# Side chain by side chain: an antibody against a HARE-type domain protein

The starting design was an antibody Fv, modelled against helices, loops and strands of an HTH HARE-type domain-containing protein from Planctomycetota.

Target: MQRELDRRLSQVDELVAERESLLARLEELDSQIAAAGGPAGPGRPRKVSGRRTRSAGRARGTGVGRKRPKNSMSLAEAMQKLLRNKTMSVTEIASAVQKAGYRTNAENFRTIVNQTLIKDDRFKKVARGQYTAA

Starting design: VH: QVQLVQSGAEVKKPGASVKVSCKAFGYNFTSKFIHWVRQAPGQGLEWVGWIFPGSGETKYAQKFQGRVTMTRDTSISTAYMELSRLRSDDTAVYYCARLNKIGIYNMFGVWGQGTMVTVSS VL: DIQMTQSPSSVSASVGDRVTIACRASQDISKNLNWYQQRPGKAPQLLIYAASTLQSGVPSRFSGSGSGTDFTLTINSLQPEDFATYYCQQMYSPVITFGGGTKLEIK

Structure prediction before any mutation:
């Protein structure tokens, strides 16, 4: 059971990385077409909301009252420190960074780690499922 | 338009220092690595090091450790490379290049025009 | 450090020819291999990334292949503007290295 779950998560991670690579390439092509005076592409699906309604309420909050974990460094900084001269999988990073003291109550923390590895320039993929600091 | 513009050519004597600038345009300067690469006349490309402008963190090729210092000024989106104790074999064109990440892959997608540094007595 | 070996160091070819340039890494770098074109007096420009993906605006006569240690750049039907030096580069290691370059001369 655990071995099969780890295999499925690794497969999903690879598919997510591939999808993000293709989306990044699509955005680059759209930009170059626009710069050359070409027609706009179909674009990405729009977000549903574009409203400014969150600024109009009667709320009198000071921004205090949410119980949030406090960290001495950002997730990306903590991951970068962990990965200096080391190579790890998404699962290993998510576990090791919390073990090193990074606090989170996110239900999808492994997904947040994966997205950070894919999008943040401080990280690179060096083999299937293996990441390190750039 | 994303662009890197470098300072002009320099002529230096052996033992001096040179500081080359690289001004960035058209993107968030603090979010992308700047690498430095040099090319001696008629020779190939040689990596010098990088700076991450957001933190100021640097890494240098071992060959240049102790002689190179990379800095930045985020208020003017400019990266700098200073090379000290110059010798004649430091004569080269020095390029800055921005690290691009497309998905999981890394490359030098944007290059400065190069700065010729000539070291001669 | 990961050594990158290019061959040949130079090649002379005619317009319309097919040219193949090899790049070998001293260890497995997966697809972490980029190709750059440098025209005389100009900065290098990205040609291919991730071993085989063409950068936007690069003509389809250029192609890249390989994974692991052995990589190839192919130019089909050479054009006069392809006169340049070509460099491979690994992005696997924190220490960046380039191949020695291949100078392509058009007869």
């Amino acid at each position: 059971m655990q071995r099969e779950l780890d295999r499925r998560l690794s497969q999903v991670d690879e598919l997510v990385a591939e999808r993000e690579s293709l989306l990044a390439r699509l955005e680059e092509l759209d930009s170059q077409i626009a710069a050359a005076g070409g027609p706009a592409g179909p674009g990405r699906p729009r977000k549903v909301s574009g409203r400014r309604t969150r600024s109009a309420g009667r709320a009198r909050g000071t921004g205090v009252g949410r119980k949030r974990p406090k960290n001495s460094m950002s997730l990306a900084e903590a991951m970068q420190k962990l990965l200096r001269n080391k190579t790890m999988s998404v699962t290993e990073i998510a576990s090791a960074v919390q073990k090193a003291g990074y606090r989170t109550n996110a239900e999808n923390f492994r997904t947040i780690v994966n997205q950070t590895l894919i999008k943040d320039d401080r990280f690179k993929k060096v083999a299937r499922g293996q990441y390190t600091a750039a | 338009q994303v662009q890197l513009v470098q300072s002009g050519a320099e002529v230096k004597k052996p033992g001096a220092s040179v500081k080359v600038s690289c001004k960035a345009f058209g993107y968030n300067f603090t979010s992308k690595f700047i690498h430095w690469v040099r090319q001696a006349p008629g020779q190939g490309l040689e990596w010098v090091g990088w700076i991450f402008p957001g933190s100021g963190e640097t890494k240098y090729a071992q060959k240049f450790q102790g002689r190179v210092t990379m800095t930045r000024d985020t208020s003017i989106s400019t990266a700098y490379m200073e090379l000290s104790r110059l010798r004649s074999d430091d004569t080269a064109v020095y390029y800055c290049a921005r690290l691009n990440k497309i998905g999981i892959y890394n490359m030098f997608g944007v290059w400065g025009q190069g700065t010729m540094v000539t070291v001669s007595s | 450090d990961i050594q990158m070996t290019q061959s040949p160091s130079s090649v002379s070819a005619s317009v319309g020819d097919r040219v193949t340039i090899a790049c070998r890494a001293s260890q497995d770098i997966s697809k972490n291999l980029n190709w750059y074109q440098q025209r005389p007096g100009k900065a290098p420009q990205l040609l291919i990334y991730a071993a085989s993906t063409l950068q936007s605006g690069v003509p389809s006569r250029f192609s890249g292949s390989g994974s692991g240690t052995d990589f190839t750049l192919t130019i089909n039907s050479l054009q006069p503007e392809d006169f340049a030096t070509y460099y491979c580069q690994q992005m696997y290691s924190p220490v960046i290295t380039f191949g020695g370059g291949t100078k392509l001369e058009i007869k």

The structures and binding effects here, however plausible, were computed rather than measured. Numbering runs sequentially along each chain, and residues without a VH or VL label belong to the target.

VH Lys32, VH Phe33 and VH Lys101 gathered around the loop residue Asp121, while VH Phe52 rested on Arg122 and VH Glu57 reached Arg84. VH CDR3 and VL CDR2 met the helix carrying Ser21 and Arg25, and VL CDR3 lay against the strand at Lys124.

Each step was compared with the parent, the best design up to that point.

## 1. VH F52Y and E57Y

VH Phe52 packed against Arg122, while VH Glu57 hydrogen-bonded to Gln80 and formed a salt bridge with Arg84. With tyrosine at both positions, predicted binding was weaker. No reliable pose emerged, though a bulky ring may have suited the polar Gln80–Arg84 patch poorly.

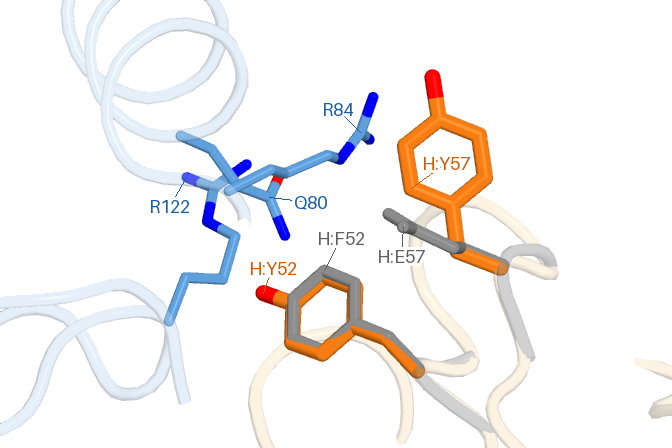
VH F52Y and E57Y overlaid on the parent's pose, with old side chains gray, new ones orange, and target Gln80, Arg84 and Arg122 blue. Throughout, dashed lines are the polar contacts of just the one model drawn; the text goes by what most predictions agree on, which may be fewer bonds.

## 2. VH K101Y and N106F, VL T53Q and L54H

VH Lys101 hydrogen-bonded to the backbone of Leu117, Asp120 and Phe123, and VH Asn106 grazed Lys124. VL Thr53 leaned on Arg25, which VL Leu54 only brushed.

The variant was predicted to bind more weakly, and its placement was uncertain. Losing lysine's backbone bonds was a plausible cause, but the four changes could not be separated.

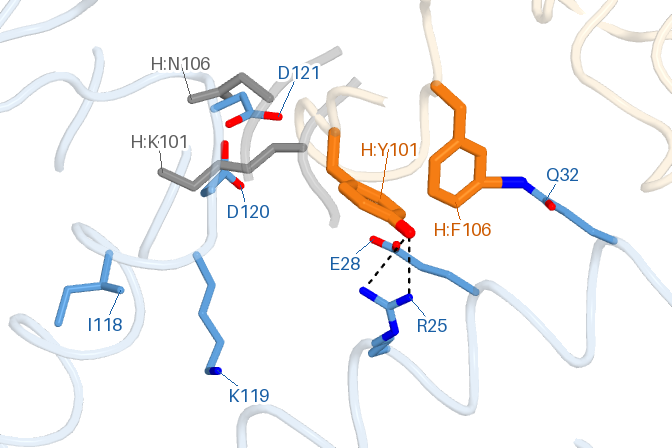
VH K101Y and N106F, with target residues including Arg25, Ile118, Asp120 and Asp121.

## 3. VH I104Q, VL S56T

VH Ile104 touched Ala17 and Lys125, with its backbone bonded to Ser21, and VL Ser56 sat against Gln32. Predicted binding stayed about level, so the parent was kept.

VH Gln104 retained only the Lys125 contact, and VH Phe33 lost Ala134. VL Thr56 hydrogen-bonded to Arg25 and packed against Glu28 and Gln32, so gains may have offset losses.

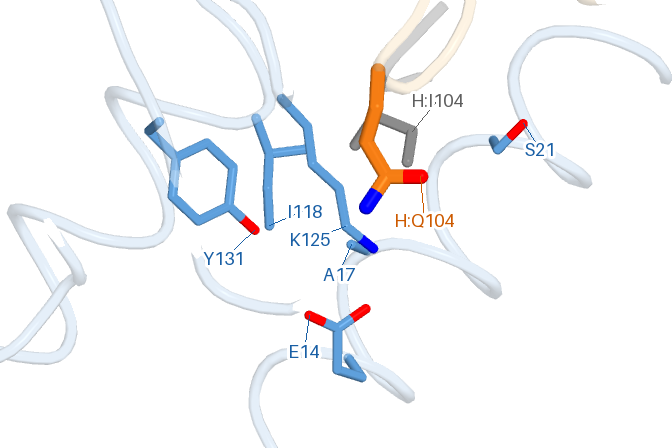
VH I104Q, with target residues including Ala17, Ser21 and Lys125.

## 4. VH G103E

VH Gly103 made only glancing contact with Glu20, Ser21, Ala24 and Ile118. Glutamate here weakened predicted binding and left no dependable pose. Glycine fits tight spaces and permits unusual backbone turns, so a side chain may have crowded the site or strained the loop. Repulsion from Glu20 could have added to the cost.

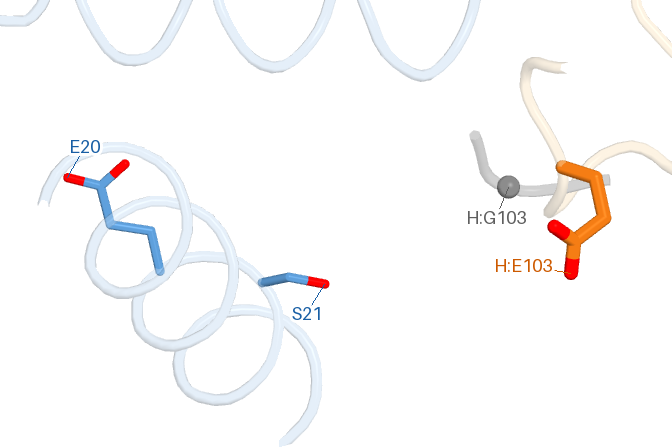
VH G103E beside target Glu20 and Ser21.

## 5. VH I102V and I104L, VL Y49F and S93T

VH Ile102 rested on Arg25, which VL Tyr49 skimmed. VH Ile104 contacted Ala17, Ser21 and Lys125, and VL Ser93 bonded to Lys124 through its backbone.

Predicted binding was essentially unchanged, and the changes were not kept. Such conservative swaps may have preserved the local chemistry, but the pose was too uncertain to tell.

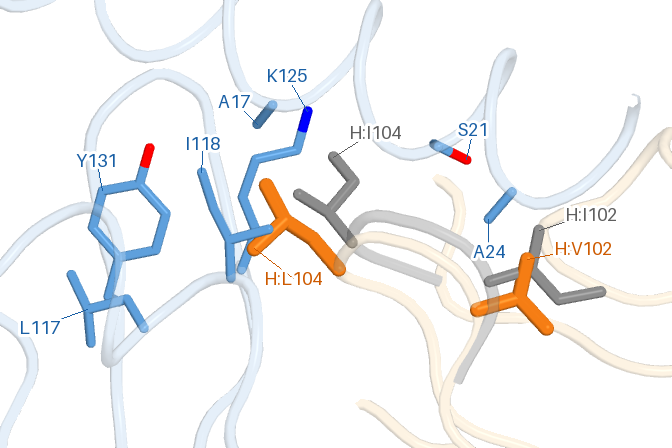
VH I102V and I104L, with target residues including Ala17, Ala24 and Lys125.

## 6. VH F33Q, G103T and I104D, VL Y92L

VH Phe33 covered Asp121, Arg122 and Ala134, VH Gly103 lay near Ser21, and VH Ile104 touched Ala17 and Lys125. VL Tyr92 met Val126, with its backbone bonded to Lys124.

Together, the changes gave weaker predicted binding. The complex could not be modelled with confidence, but giving up two aromatic rings and an isoleucine may have cost packing.

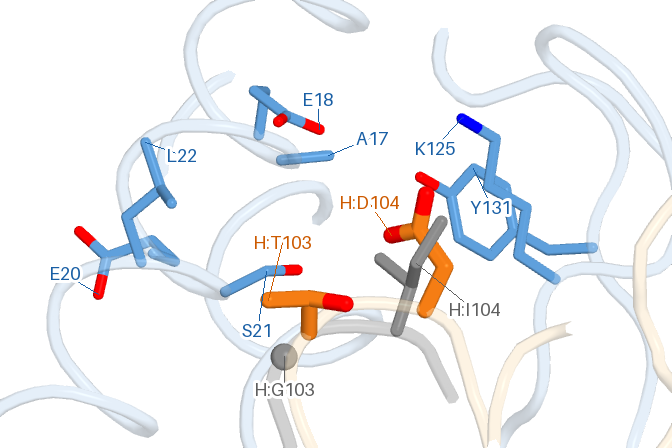
VH G103T and I104D overlaid on the parent's pose near target Ala17, Glu18, Glu20 and Ser21.

## 7. VH F33S, E57D and G103D, VL Y92W

VH Phe33 lay over the Asp121 loop, VH Glu57 paired with Arg84, VH Gly103 brushed Glu20, and VL Tyr92 touched Val126. Modelled binding came out weaker, without a trustworthy pose. Removing the ring at VH 33 or placing an acid near Glu20 might have been responsible, though neither change was isolated.

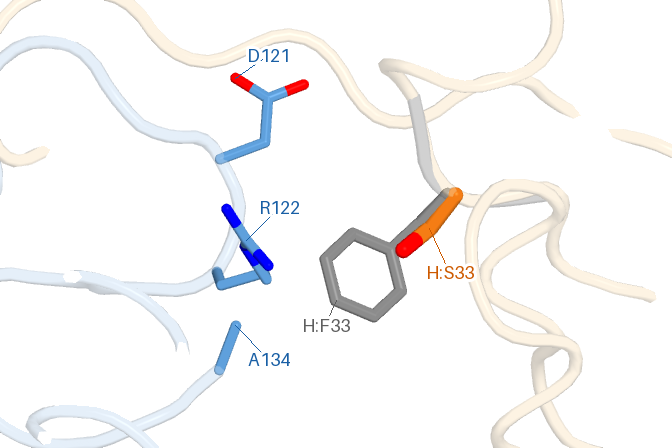
VH F33S overlaid on the parent's pose, with target Asp121, Arg122 and Ala134.

## 8. VH K101N

VH Lys101 packed along Asp121 and bonded to the backbone of Leu117, Asp120 and Phe123. This change alone weakened predicted binding. The new contacts were unresolved, but short, neutral asparagine probably could not replace a long side chain delivering positive charge to carbonyl oxygens at a helix's end.

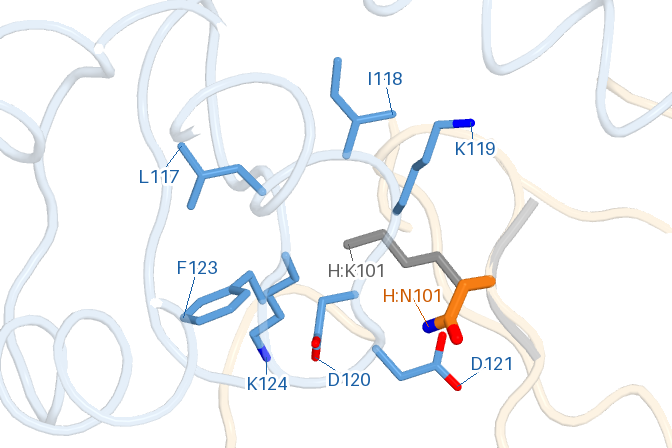
VH K101N overlaid on the parent's pose, with target residues including Leu117, Asp120 and Phe123.

## 9. VH K32N

VH Lys32 lay against Asp121 and formed a salt bridge with it. With asparagine, binding was predicted to be weaker. No convincing pose was found, and loss of the charge pair was the simplest explanation.

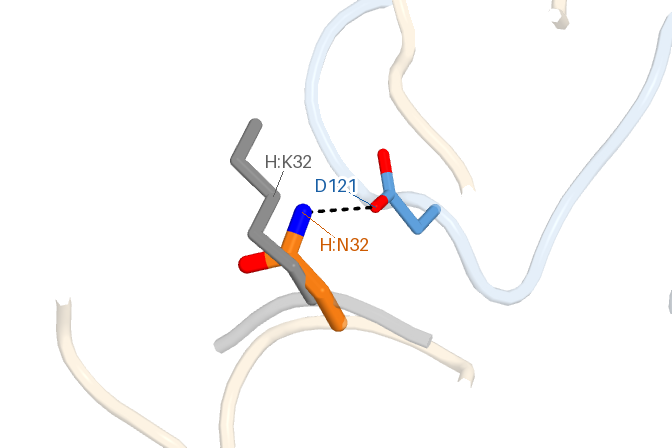
VH K32N with target Asp121.

## 10. VH E57K, VL P94W

VH Glu57 engaged Gln80 and Arg84, while VL Pro94 scarcely reached Lys124. The pair of changes weakened predicted binding and left the geometry unclear. Lysine may have been repelled by Arg84, or tryptophan may have disturbed a loop shaped by proline.

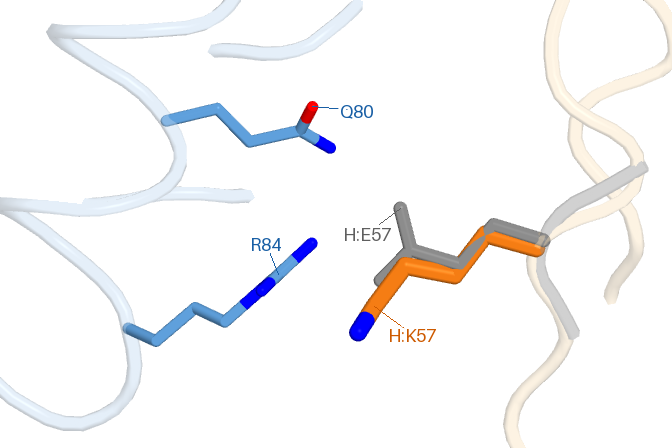
VH E57K overlaid on the parent's pose beside target Gln80 and Arg84.

## 11. VH F52Y and E57D

The parent, still the starting design, had VH Phe52 on Arg122 and VH Glu57 bonded to Gln80 and Arg84. Predicted binding was stronger, and this variant became the parent.

VH Tyr52 stayed on Arg122, while VH Asp57 only grazed Gln80 and Arg84, so the contacts did not explain the gain. Step 1 differed only at VH 57, however, showing that aspartate was favored over tyrosine in this setting.

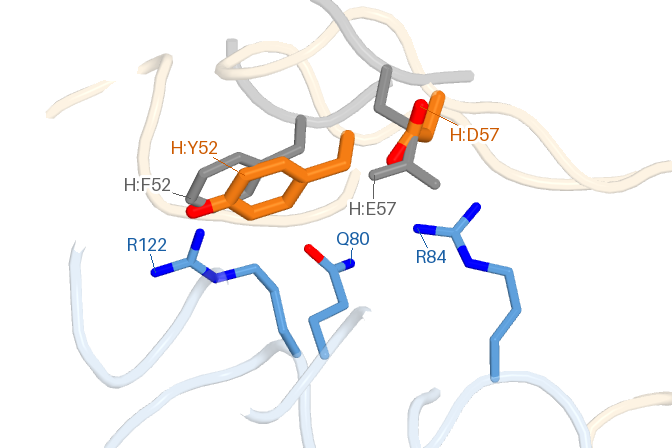
VH F52Y and E57D with target Gln80, Arg84 and Arg122.

## 12. VH L99R

VH Leu99, in CDR3, barely reached Asp121. Arginine made predicted binding far stronger and was carried forward.

VH Arg99 hydrogen-bonded to the backbone of Asp121 and Ala134. Its reach and hydrogen-bond donors apparently outweighed the nearby positive charge of Lys124. Elsewhere, VH Ile102 gained packing on Arg25, VH Tyr105 bonded to Glu18, and VL Tyr92 traded a bond to the Val126 backbone for packing on Lys125.

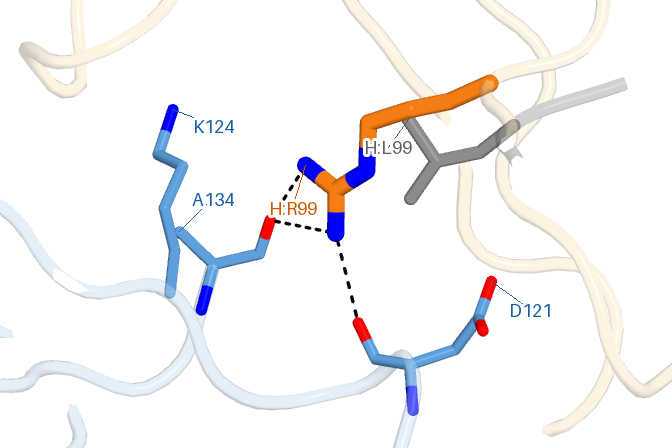
VH L99R among target Asp121, Lys124 and Ala134.

## 13. VH F33Y, Y52W, D57N and I102L

VH Phe33 touched Asp121, Arg122 and Ala134, and VH Tyr52 met Arg122. In this parent, VH Asp57 formed a salt bridge with Arg84, and VH Ile102 rested on Ala24 and Arg25. Predicted binding grew stronger, and all four changes were kept.

VH Tyr33 preserved its packing and added hydrogen bonds to the backbone of Arg122 and Ala134. VH Trp52 spanned Asp121 and Arg122, VH Asn57 packed against and hydrogen-bonded to Arg84, and VH Leu102 retained only Ala24. The added hydroxyl and broader ring may have helped, but no single change could be credited.

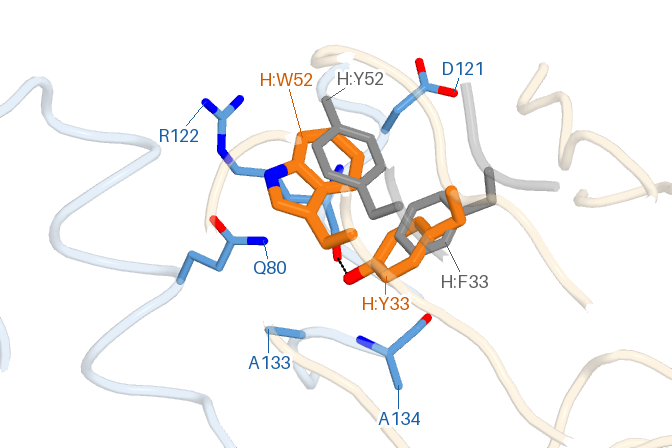
VH F33Y and Y52W, with target residues including Asp121, Arg122 and Ala134.

## 14. VH Y33R

VH Tyr33 combined ring packing with bonds to the backbone of Arg122 and Ala134. Predicted binding was far weaker with arginine, so tyrosine stayed. The pose was unreliable, but the change probably sacrificed a close aromatic fit while adding positive charge near Arg122 and Lys124.

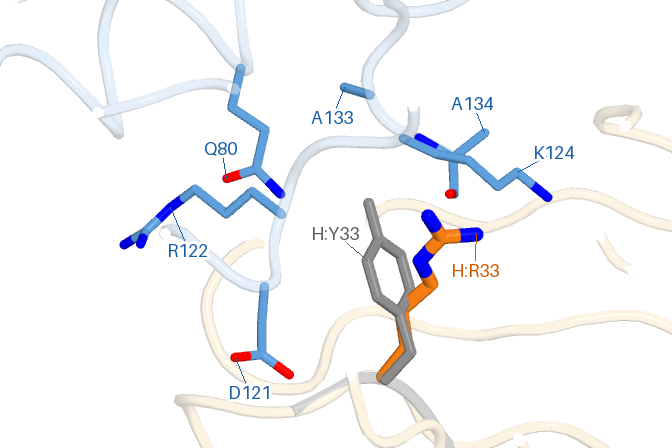
VH Y33R overlaid on the parent's pose near target Asp121, Arg122, Lys124 and Ala134.

## 15. VH G103L

VH Gly103 lightly touched Ser21, Ala24 and Ile118. Leucine gave much weaker predicted binding and was dropped.

VH Leu103 merely brushed Ala17 and Ile118. Meanwhile, VH Lys101 lost its packing on Asp120, and VH Ile104 lost both its backbone bond to Ser21 and its contact with Ile118. The added bulk seemed to displace the loop, consistent with step 4.

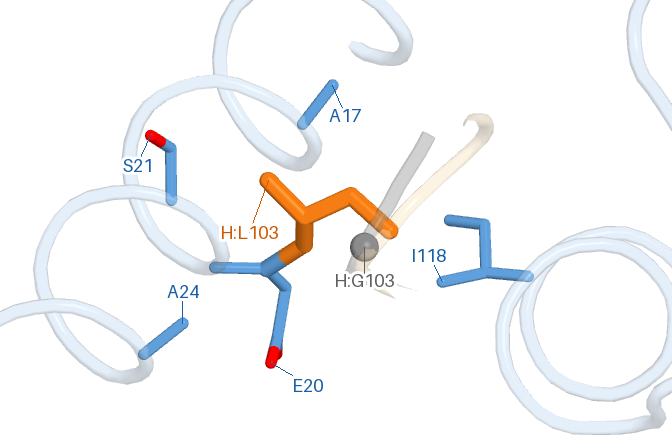
VH G103L with target Ala17, Glu20, Ser21, Ala24 and Ile118.

## What the target wants from a binder

The best design came from step 13, with far stronger predicted binding than the start and a confidently modelled interface. It carried VH F33Y, F52W, E57N, L99R and I102L, with VL unchanged.

Final design: VH: QVQLVQSGAEVKKPGASVKVSCKAFGYNFTSKYIHWVRQAPGQGLEWVGWIWPGSGNTKYAQKFQGRVTMTRDTSISTAYMELSRLRSDDTAVYYCARRNKLGIYNMFGVWGQGTMVTVSS VL: DIQMTQSPSSVSASVGDRVTIACRASQDISKNLNWYQQRPGKAPQLLIYAASTLQSGVPSRFSGSGSGTDFTLTINSLQPEDFATYYCQQMYSPVITFGGGTKLEIK

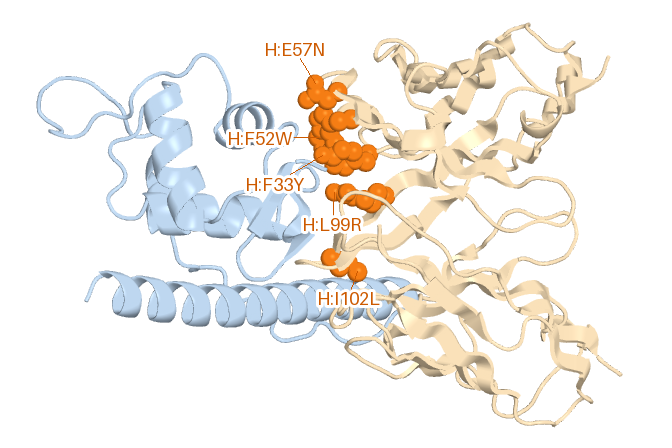
The final complex, with the target pale blue, the binder pale orange, and side chains that differ from the start as orange spheres.

The predictions favored a binder centered on the Asp121 loop. Long, positive side chains served it well: VH Lys32 paired with Asp121, while VH Arg99 and VH Lys101 bonded to target backbone. Beside them, aromatic rings were preferred, with tyrosine at VH 33 and tryptophan at VH 52 in the best combination. A short polar residue at VH 57, aspartate or asparagine, suited the Arg84 edge, though it was never tested alone.

Around this core, VH Leu102 and VH Ile104 supplied nonpolar packing, and VL CDR3 held the strand from Lys124 to Ala127. The predictions argued against shortening either lysine to asparagine, putting arginine at VH 33 and, less certainly, using tyrosine or lysine at VH 57. They also favored keeping VH Gly103: it touched very little, yet every variant that replaced it had weaker predicted binding.